Minibinder mutations against a bacterial HTH cro/C1-type protein

The target was a bacterial protein containing a cro/C1-type helix-turn-helix (HTH) domain. Its binding site comprised a short strand near the N-terminus, a helical surface mixing hydrophobic and charged side chains, and a polar loop.

Target sequence: MKNKSVNLDTILSKELKNDGFRLAFDEHRFYLQIARLVSDLRARTGLSQVELAKKAGVSQPMIARLEKGDSRRTPTFDTIFRLLKVLGYTMSIHVQKEKRKIAA

Starting minibinder, 94 residues: MKFVYEAEIDGEIVFVSVDPELSSPGVELLAIEDVTYPDKPALRSKFIKFRYRGEEYELSVHMLPTTSGTFLPVFVPLFKDGRFLSPAKIRVIQ

Backbone model:
């Protein structure tokens, strides 16, 4: 018997119309963008997770959890800033007004 | 409902699933860690470590609940030695 494959994009598109699902989706995507930024910059500098943790004064498991998106203990903004500073980067923040229409 | 993750390794698409019959030949599942988040009850994660052609990799499967209550994988980054490689594609099997 041949298993039927269902298109994930179709399921996801339906669920993204639900405000609760979309908020959770956008929130975690934002966190994963930060996680990937730390991972990419660490790789670019050639530091291991242990070396970064030592230089930043944090535990290596915290770096590992952050980079893989494990949100059990998210780092503070101060910690993110310190990680980036150790990696040779300065963080600035830009925000813009979201132009979201009221759902019909 | 079962999920298969399409990991791109050295230009090759490798199928990885918690069901070994749905994984590519040569994929060896090493560890699976299921994580829930008390302060984010809508989020669940499954961290899958596997070996392929002598090298170890990890998939971080992040899941959100659908309106029916089923947890759906939505982000699945692939890692090697803690370094992000690429997002894995998600295939749903009935």
């Amino acid at each position: 018997m041949k298993n039927k494959s269902v298109n994930l994009d179709t399921i996801l598109s339906k669920e993204l119309k639900n405000d609760g699902f979309r908020l959770a989706f956008d929130e975690h995507r934002f966190y994963l963008q930060i996680a990937r930024l730390v991972s990419d910059l660490r790789a670019r500098t050639g530091l291991s997770q242990v070396e970064l943790a030592k230089k930043a004064g944090v535990s290596q498991p915290m770096i590992a959890r952050l980079e893989k998106g494990d949100s059990r203990r998210t780092p503070t903004f101060d910690t993110i800033f310190r990680l980036l500073k150790v990696l040779g980067y300065t963080m600035s923040i830009h925000v813009q007004k979201e132009k979201r229409k009221i759902a019909a | 409902m079962k999920f298969v993750y399409e990991a791109e390794i050295d230009g090759e698409i490798v199928f990885v699933s918690v069901d070994p019959e749905l994984s590519s030949p040569g994929v060896e599942l090493l560890a699976i860690e299921d994580v829930t988040y008390p302060d984010k009850p809508a989020l669940r994660s499954k961290f899958i470590k596997f070996r392929y052609r002598g090298e170890e990799y990890e998939l971080s499967v992040h899941m959100l609940p659908t309106t029916s209550g089923t947890f759906l994988p939505v982000f699945v980054p692939l890692f090697k030695d803690g370094r992000f490689l690429s997002p894995a594609k998600i295939r749903v099997i009935q």

All structures and binding outcomes here were computed predictions, and none was measured. Each variant was made from the best design so far, called the reference, and compared with it.

Variant 1. Once the binder had alanine in place of Phe75 and leucine in place of Phe84, its predicted interaction with the target weakened. Phe75, on strand 6, had rested against target Phe25, His28, Arg29 and Leu32, whereas alanine only grazed Leu32. On strand 8, Leu84 stayed against target Arg36 and Ser39 but lost the backbone hydrogen bond to Ser39. Lost aromatic surface was a plausible cause, though neither mutation was tested alone. Both were dropped.

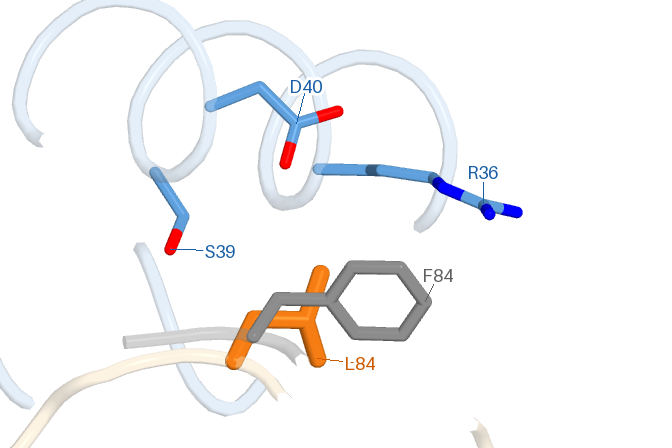
Leucine in place of binder Phe84 beside target Arg36, Ser39 and Asp40, with the old side chain gray, the new one orange and target residues blue. Here and below, any dashes link polar atoms that lie close in one sampled model; some don't hold up in repeat predictions, and the text doesn't count them.

Variant 2. With tyrosine in place of binder Leu64, predicted binding came out far weaker than for the reference. The leucine, on strand 5, had sat in a hydrophobic patch formed by target Phe21, Ala24 and Phe25. The variant could not be placed reliably on the target, so its contacts were unknown. The larger, hydroxyl-bearing ring may not have fitted there, and leucine was retained.

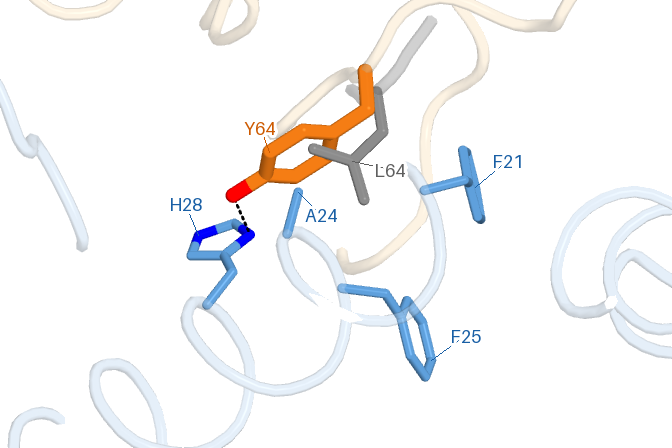
Tyrosine in place of binder Leu64, with target Phe21, Ala24, Phe25 and His28.

Variant 3. A binder combining tyrosine in place of Leu64 with glutamate in place of Thr67 was predicted to bind much more loosely. Thr67, in a loop, had hydrogen-bonded to target Glu15 through both backbone and side chain, and had touched Asn18. Again no dependable arrangement of the complex emerged. Glutamate might have repelled Glu15, but the tyrosine alone had already produced a large loss. Neither was kept.

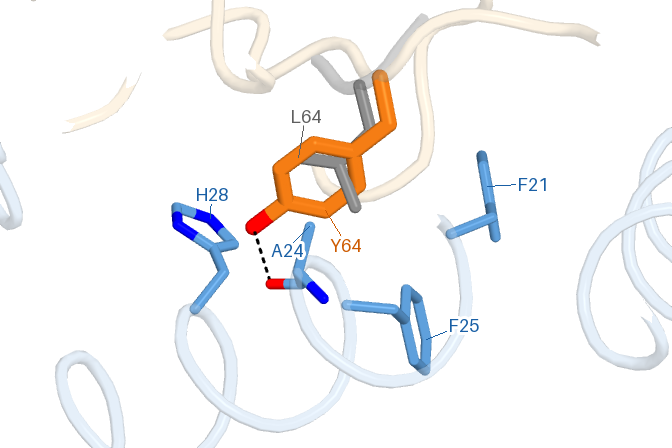
Tyrosine in place of binder Leu64 in the double variant, with target Phe21, Ala24, Phe25 and His28.

Variant 4. Once the binder carried isoleucine in place of Phe47 and glutamate in place of Pro87, the modelled interaction strengthened. Phe47, on strand 4, had leaned on target Lys68 and Asp70, while isoleucine merely brushed Asp70. On strand 8, where proline had made no lasting contact, Glu87 just reached the oppositely charged target Arg36. Binder Tyr37 and Asp39 gained hydrogen bonds to target Asp70 and the Thr74 backbone, respectively, but other contacts disappeared, including binder Glu33's salt bridge to target Arg72. This mixed exchange did not clearly explain the gain. The variant became the reference.

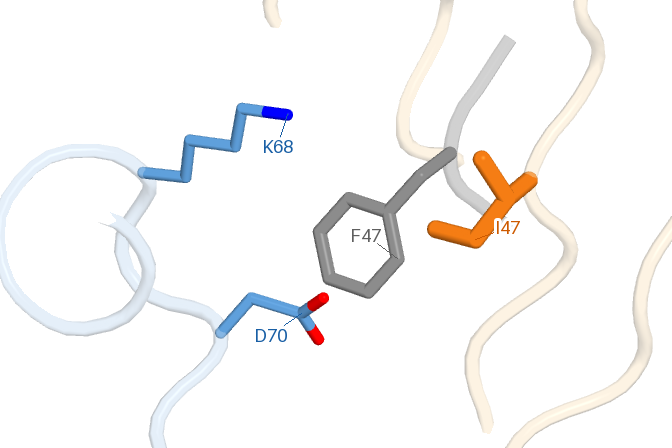
Isoleucine in place of binder Phe47, with target Lys68 and Asp70.

Variant 5. With threonine in place of Lys89 and glutamine in place of Arg91, both on binder strand 9, computed binding came out about equal to the reference. Lys89 had lacked a stable partner, and threonine only skimmed target Asn7. Gln91 kept the arginine's faint contact with target Ser5 and Val6 and also brushed Asn7. Neither positive charge appeared essential, and the reference stood.

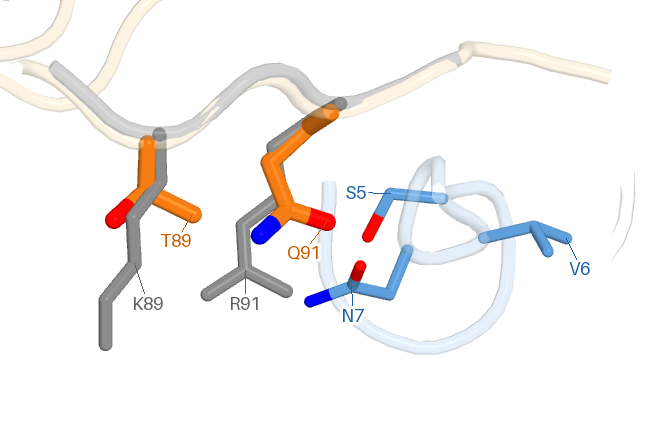
Glutamine in place of binder Arg91 and threonine in place of Lys89, with target Ser5, Val6 and Asn7.

Variant 6. The binder with alanine in place of Pro38 and glutamate in place of Ile93 was expected to hold the target far more loosely. Loop position 38 grazed target Arg72 with either residue. Ile93, on strand 9, had lain against target Met1 and Ser5; glutamate hydrogen-bonded to Ser5 but left Met1. Replacing nonpolar surface with a charge may have been costly, as may removing a proline that stiffened the loop. Both mutations were discarded.

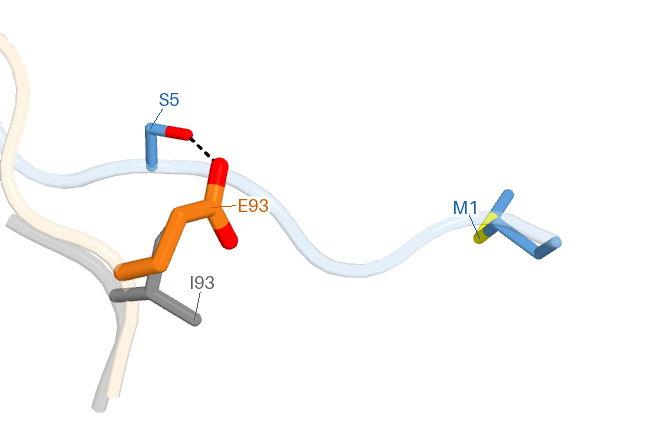
Glutamate in place of binder Ile93, with target Met1 and Ser5.

Variant 7. Once aspartate stood in place of Pro77 on binder strand 7, the predicted interaction was badly undermined. Proline had scarcely reached target Arg36, whereas aspartate formed a salt bridge with it. Binder His62 and Glu87 also settled against target Leu32 and Arg36, respectively. These gains did not account for the loss. The cost of stripping water from a carboxylate, or of losing proline's backbone constraint, may have outweighed them. Proline stayed.

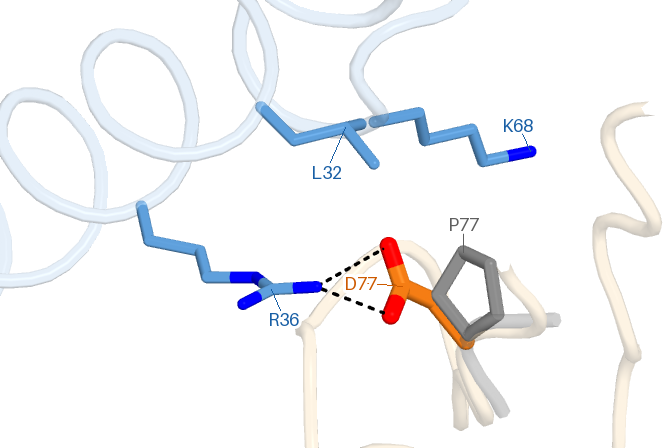
Aspartate in place of binder Pro77, with target Leu32, Arg36 and Lys68.

Variant 8. With isoleucine in place of binder Val18, predicted binding was about level with the reference. Neither residue at this loop position made sustained contact with the target, so the extra carbon presumably had little to act on. The mutation was not adopted.

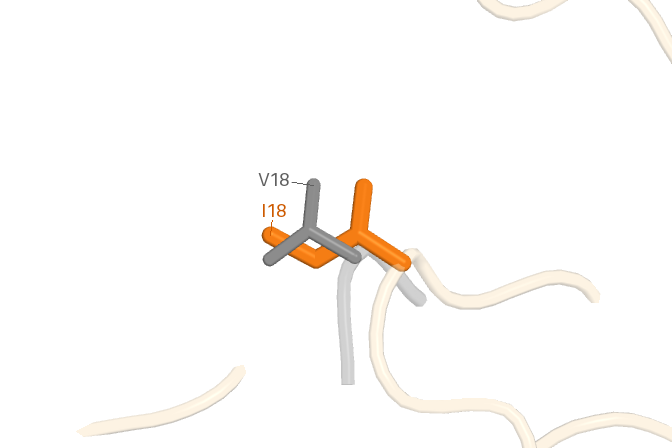
Isoleucine in place of binder Val18, with no target residue near enough to be drawn.

Variant 9. A binder with valine in place of Ile93 was predicted to be on par with the reference. Contact at this strand 9 position shifted from target Met1 and Ser5 to Asn3. The target's N-terminal stretch seemed to accommodate either branched, nonpolar side chain, and both suit a strand. Isoleucine remained.

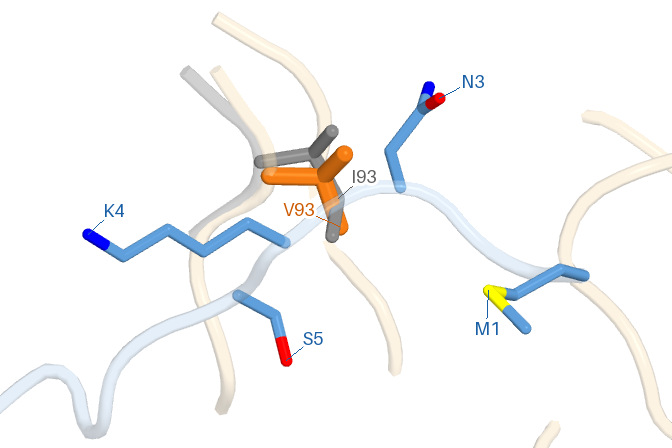
Valine in place of binder Ile93, with target Met1, Asn3, Lys4 and Ser5.

Variant 10. Once the binder had lysine in place of Phe79 and leucine in place of Arg91, the computed interaction weakened sharply. Phe79, on strand 7, had pressed against target Lys68, which the new lysine hardly reached, and Leu91 only brushed target Val6. Binder Glu58 lost its salt bridge to target Lys68, and binder Tyr37 and Asp39 lost their hydrogen bonds. Repulsion between the lysines was a reasonable explanation, although Leu91 could have contributed. The reference was unchanged.

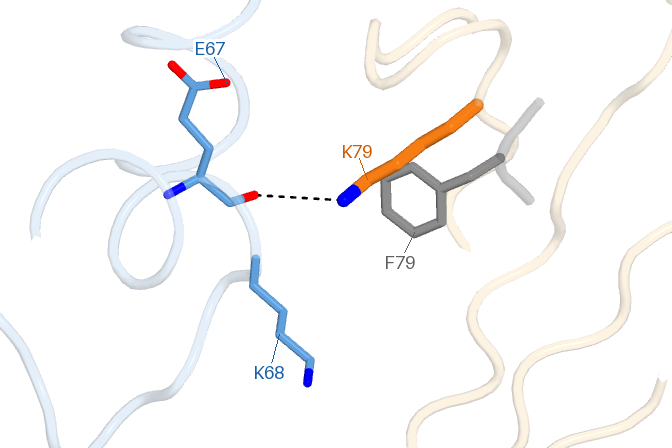
Lysine in place of binder Phe79, with target Glu67 and Lys68.

Variant 11. With glutamate in place of binder Ala31 and leucine in place of Glu58, modelled binding came out far weaker. Position 31, on strand 3, had no steady partner in either form. Glu58, on strand 5, had formed a salt bridge with target Lys68, and leucine offered no lasting contact in return. The missing charge pair was the likelier cause, but an indirect effect of Glu31 could not be excluded. Neither was carried forward.

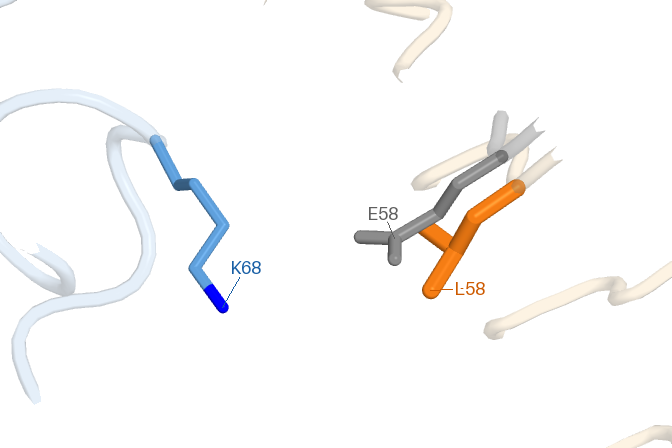
Leucine in place of binder Glu58, with target Lys68.

Variant 12. Tyrosine in place of binder Phe75 gave a design expected to bind much more loosely. Phenylalanine had spanned target Phe25, His28, Arg29 and Leu32, but tyrosine kept only Leu32, and binder Phe84 came away from target Arg36. Since only a hydroxyl had been added, the site probably lacked room or a hydrogen-bonding partner for it. Phenylalanine was retained.

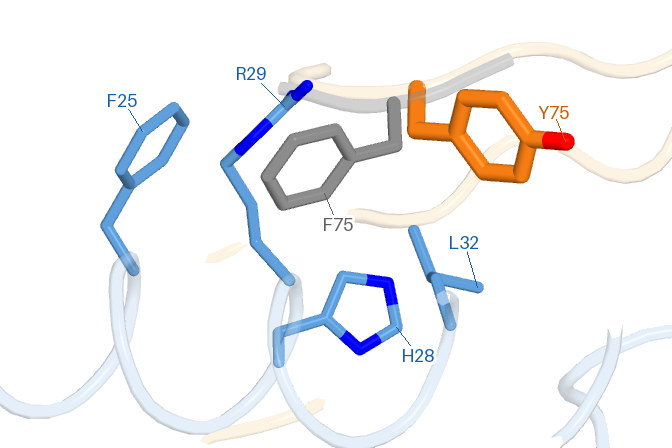
Tyrosine in place of binder Phe75, with target Phe25, His28, Arg29 and Leu32.

Variant 13. Once the binder carried phenylalanine in place of Tyr37 and isoleucine in place of Leu43, the predicted interaction weakened. In its loop, Phe37 lay against target Asp70 and Ser71, but lacked the tyrosine's hydrogen bond to Asp70 and its contact with Arg72. Position 43, on strand 4, met target His28 either way. The contacts pointed to the missing hydroxyl, without isolating it as the cause. Both mutations were dropped.

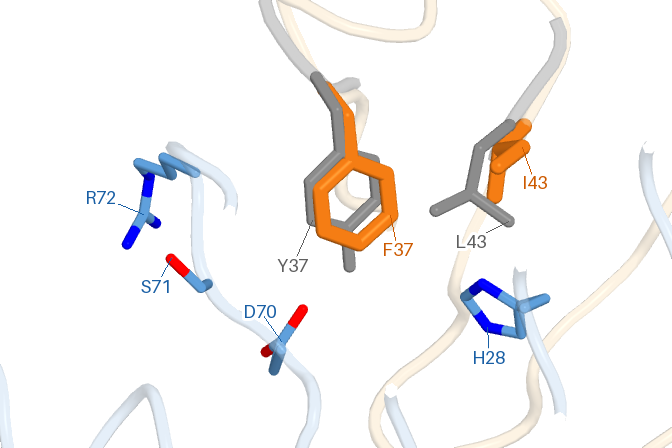
Phenylalanine in place of binder Tyr37 and isoleucine in place of Leu43, with target His28, Asp70, Ser71 and Arg72.

Variant 14. With isoleucine in place of Val92 on binder strand 9, computed binding came out much the same. Both residues made a backbone-to-backbone hydrogen bond with target Val6 and nestled against target Leu8 and Ile11. The larger side chain apparently fitted without adding anything useful, so valine stayed.

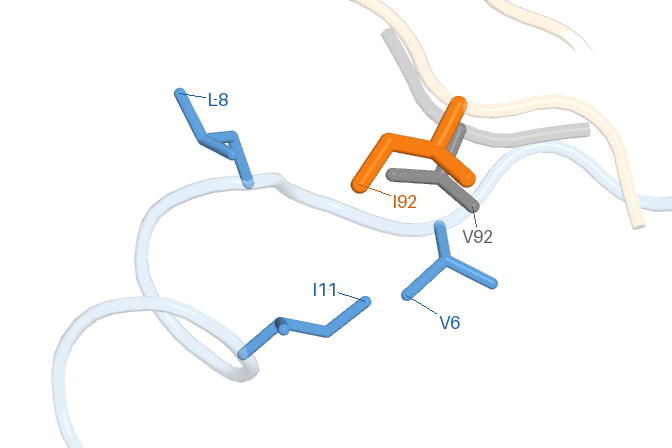
Isoleucine in place of binder Val92, with target Val6, Leu8 and Ile11.

Variant 15. A binder with phenylalanine in place of Ile47 and lysine in place of Pro65 was predicted to bind more tightly. The restored ring again covered target Lys68 and Asp70, while position 65, on strand 5, still only grazed target Phe21. Binder Glu33 regained its salt bridge to target Arg72, and binder His62 returned to target Leu32. Binder Tyr37 moved its hydrogen bond from target Asp70 to the Ser71 backbone, and binder Asp39 lost its bond. The ring may have helped, but its earlier removal had also accompanied a gain, so neither mutation could take sole credit. This became the reference.

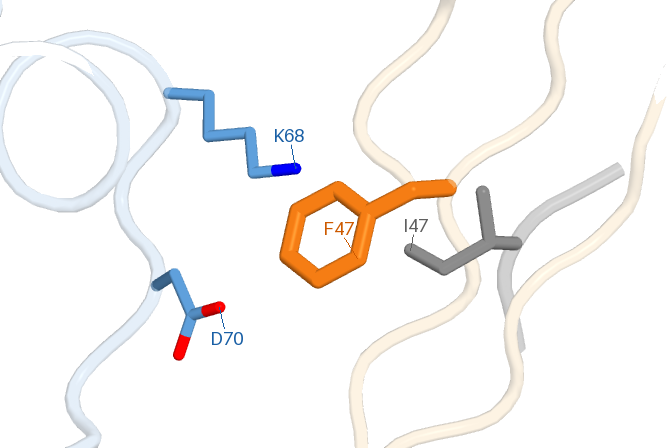
Phenylalanine in place of binder Ile47, with target Lys68 and Asp70.

Variant 16. Once the binder had leucine in place of Glu33 and lysine in place of Arg91, the modelled interaction was greatly weakened. Leu33, on strand 3, touched target Arg72 but could not replace the salt bridge, and Lys91 lost the arginine's faint contact with target Lys2 and Ser5. The binder also shifted: its Tyr37 left target Ser71 and Arg72, while its Lys40 paired with target Glu27. Glu33 may have helped hold the target loop in position, though it was not changed alone. Neither mutation was kept.

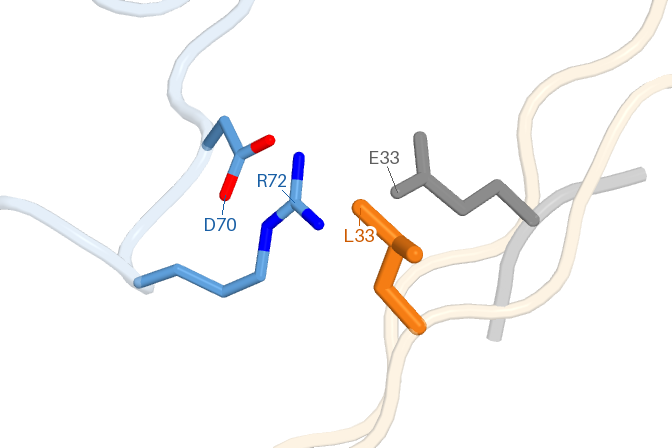
Leucine in place of binder Glu33, with the old binder laid onto the new pose, beside target Asp70 and Arg72.

Variant 17. With leucine in place of binder Phe79, predicted binding came out stronger than for the reference. Leucine kept this strand 7 position against target Lys68 while giving up Glu67. In the adjoining loop, the backbone hydrogen bond to target Arg42 passed from binder Gly82 to Asp81, and Gly82 bonded to target Ser39 instead. The smaller nonpolar side chain may have let that loop settle against the helix. The mutation was kept.

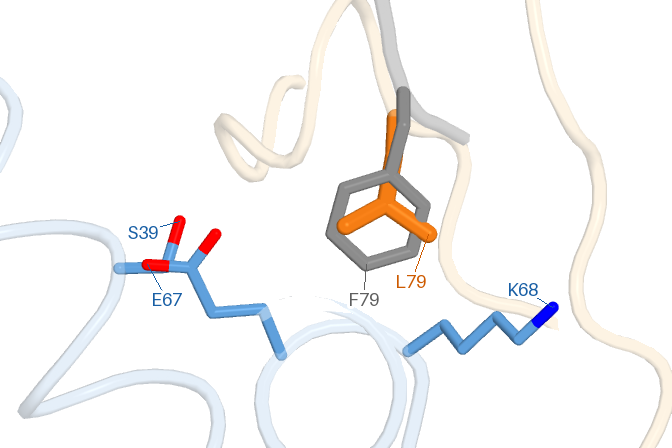
Leucine in place of binder Phe79, with target Ser39, Glu67 and Lys68.

Variant 17 was the best design overall, with a confidently modelled interface and predicted binding far stronger than at the start. It differed from the starting binder by Lys65, Leu79 and Glu87, position 47 having returned to phenylalanine.

Final sequence: MKFVYEAEIDGEIVFVSVDPELSSPGVELLAIEDVTYPDKPALRSKFIKFRYRGEEYELSVHMLKTTSGTFLPVFVPLLKDGRFLSEAKIRVIQ

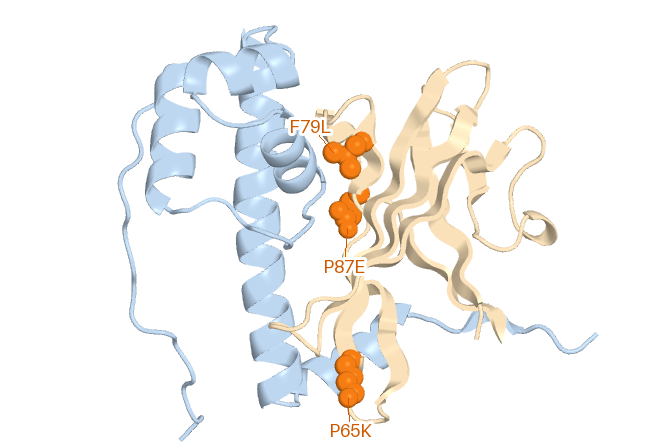
The whole final complex, with the target pale blue, the binder pale orange and side chains that differ from the start as orange spheres.

Against the target's helices, the predictions favored closely fitted nonpolar side chains: binder Leu64 on target Phe21, Ala24 and Phe25, and binder Phe75 across target Phe25, His28, Arg29 and Leu32. Binder His62, Thr67 and Phe84 extended that interface, although their separate contributions were untested. Along the target's N-terminal strand, binder position 92 supplied backbone pairing, and valine or isoleucine served about equally at positions 92 and 93.

Around target Lys68 and Arg72, the favored designs had acidic residues at binder positions 33 and 58 and a hydrogen-bonding tyrosine at 37, preferences inferred from paired mutations. At binder position 79, leucine was favored over phenylalanine. The predictions argued against tyrosine at 64 or 75, against aspartate at 77 despite its salt bridge and, less certainly, against alanine at 75, a positive charge at 79 or a negative one at 93.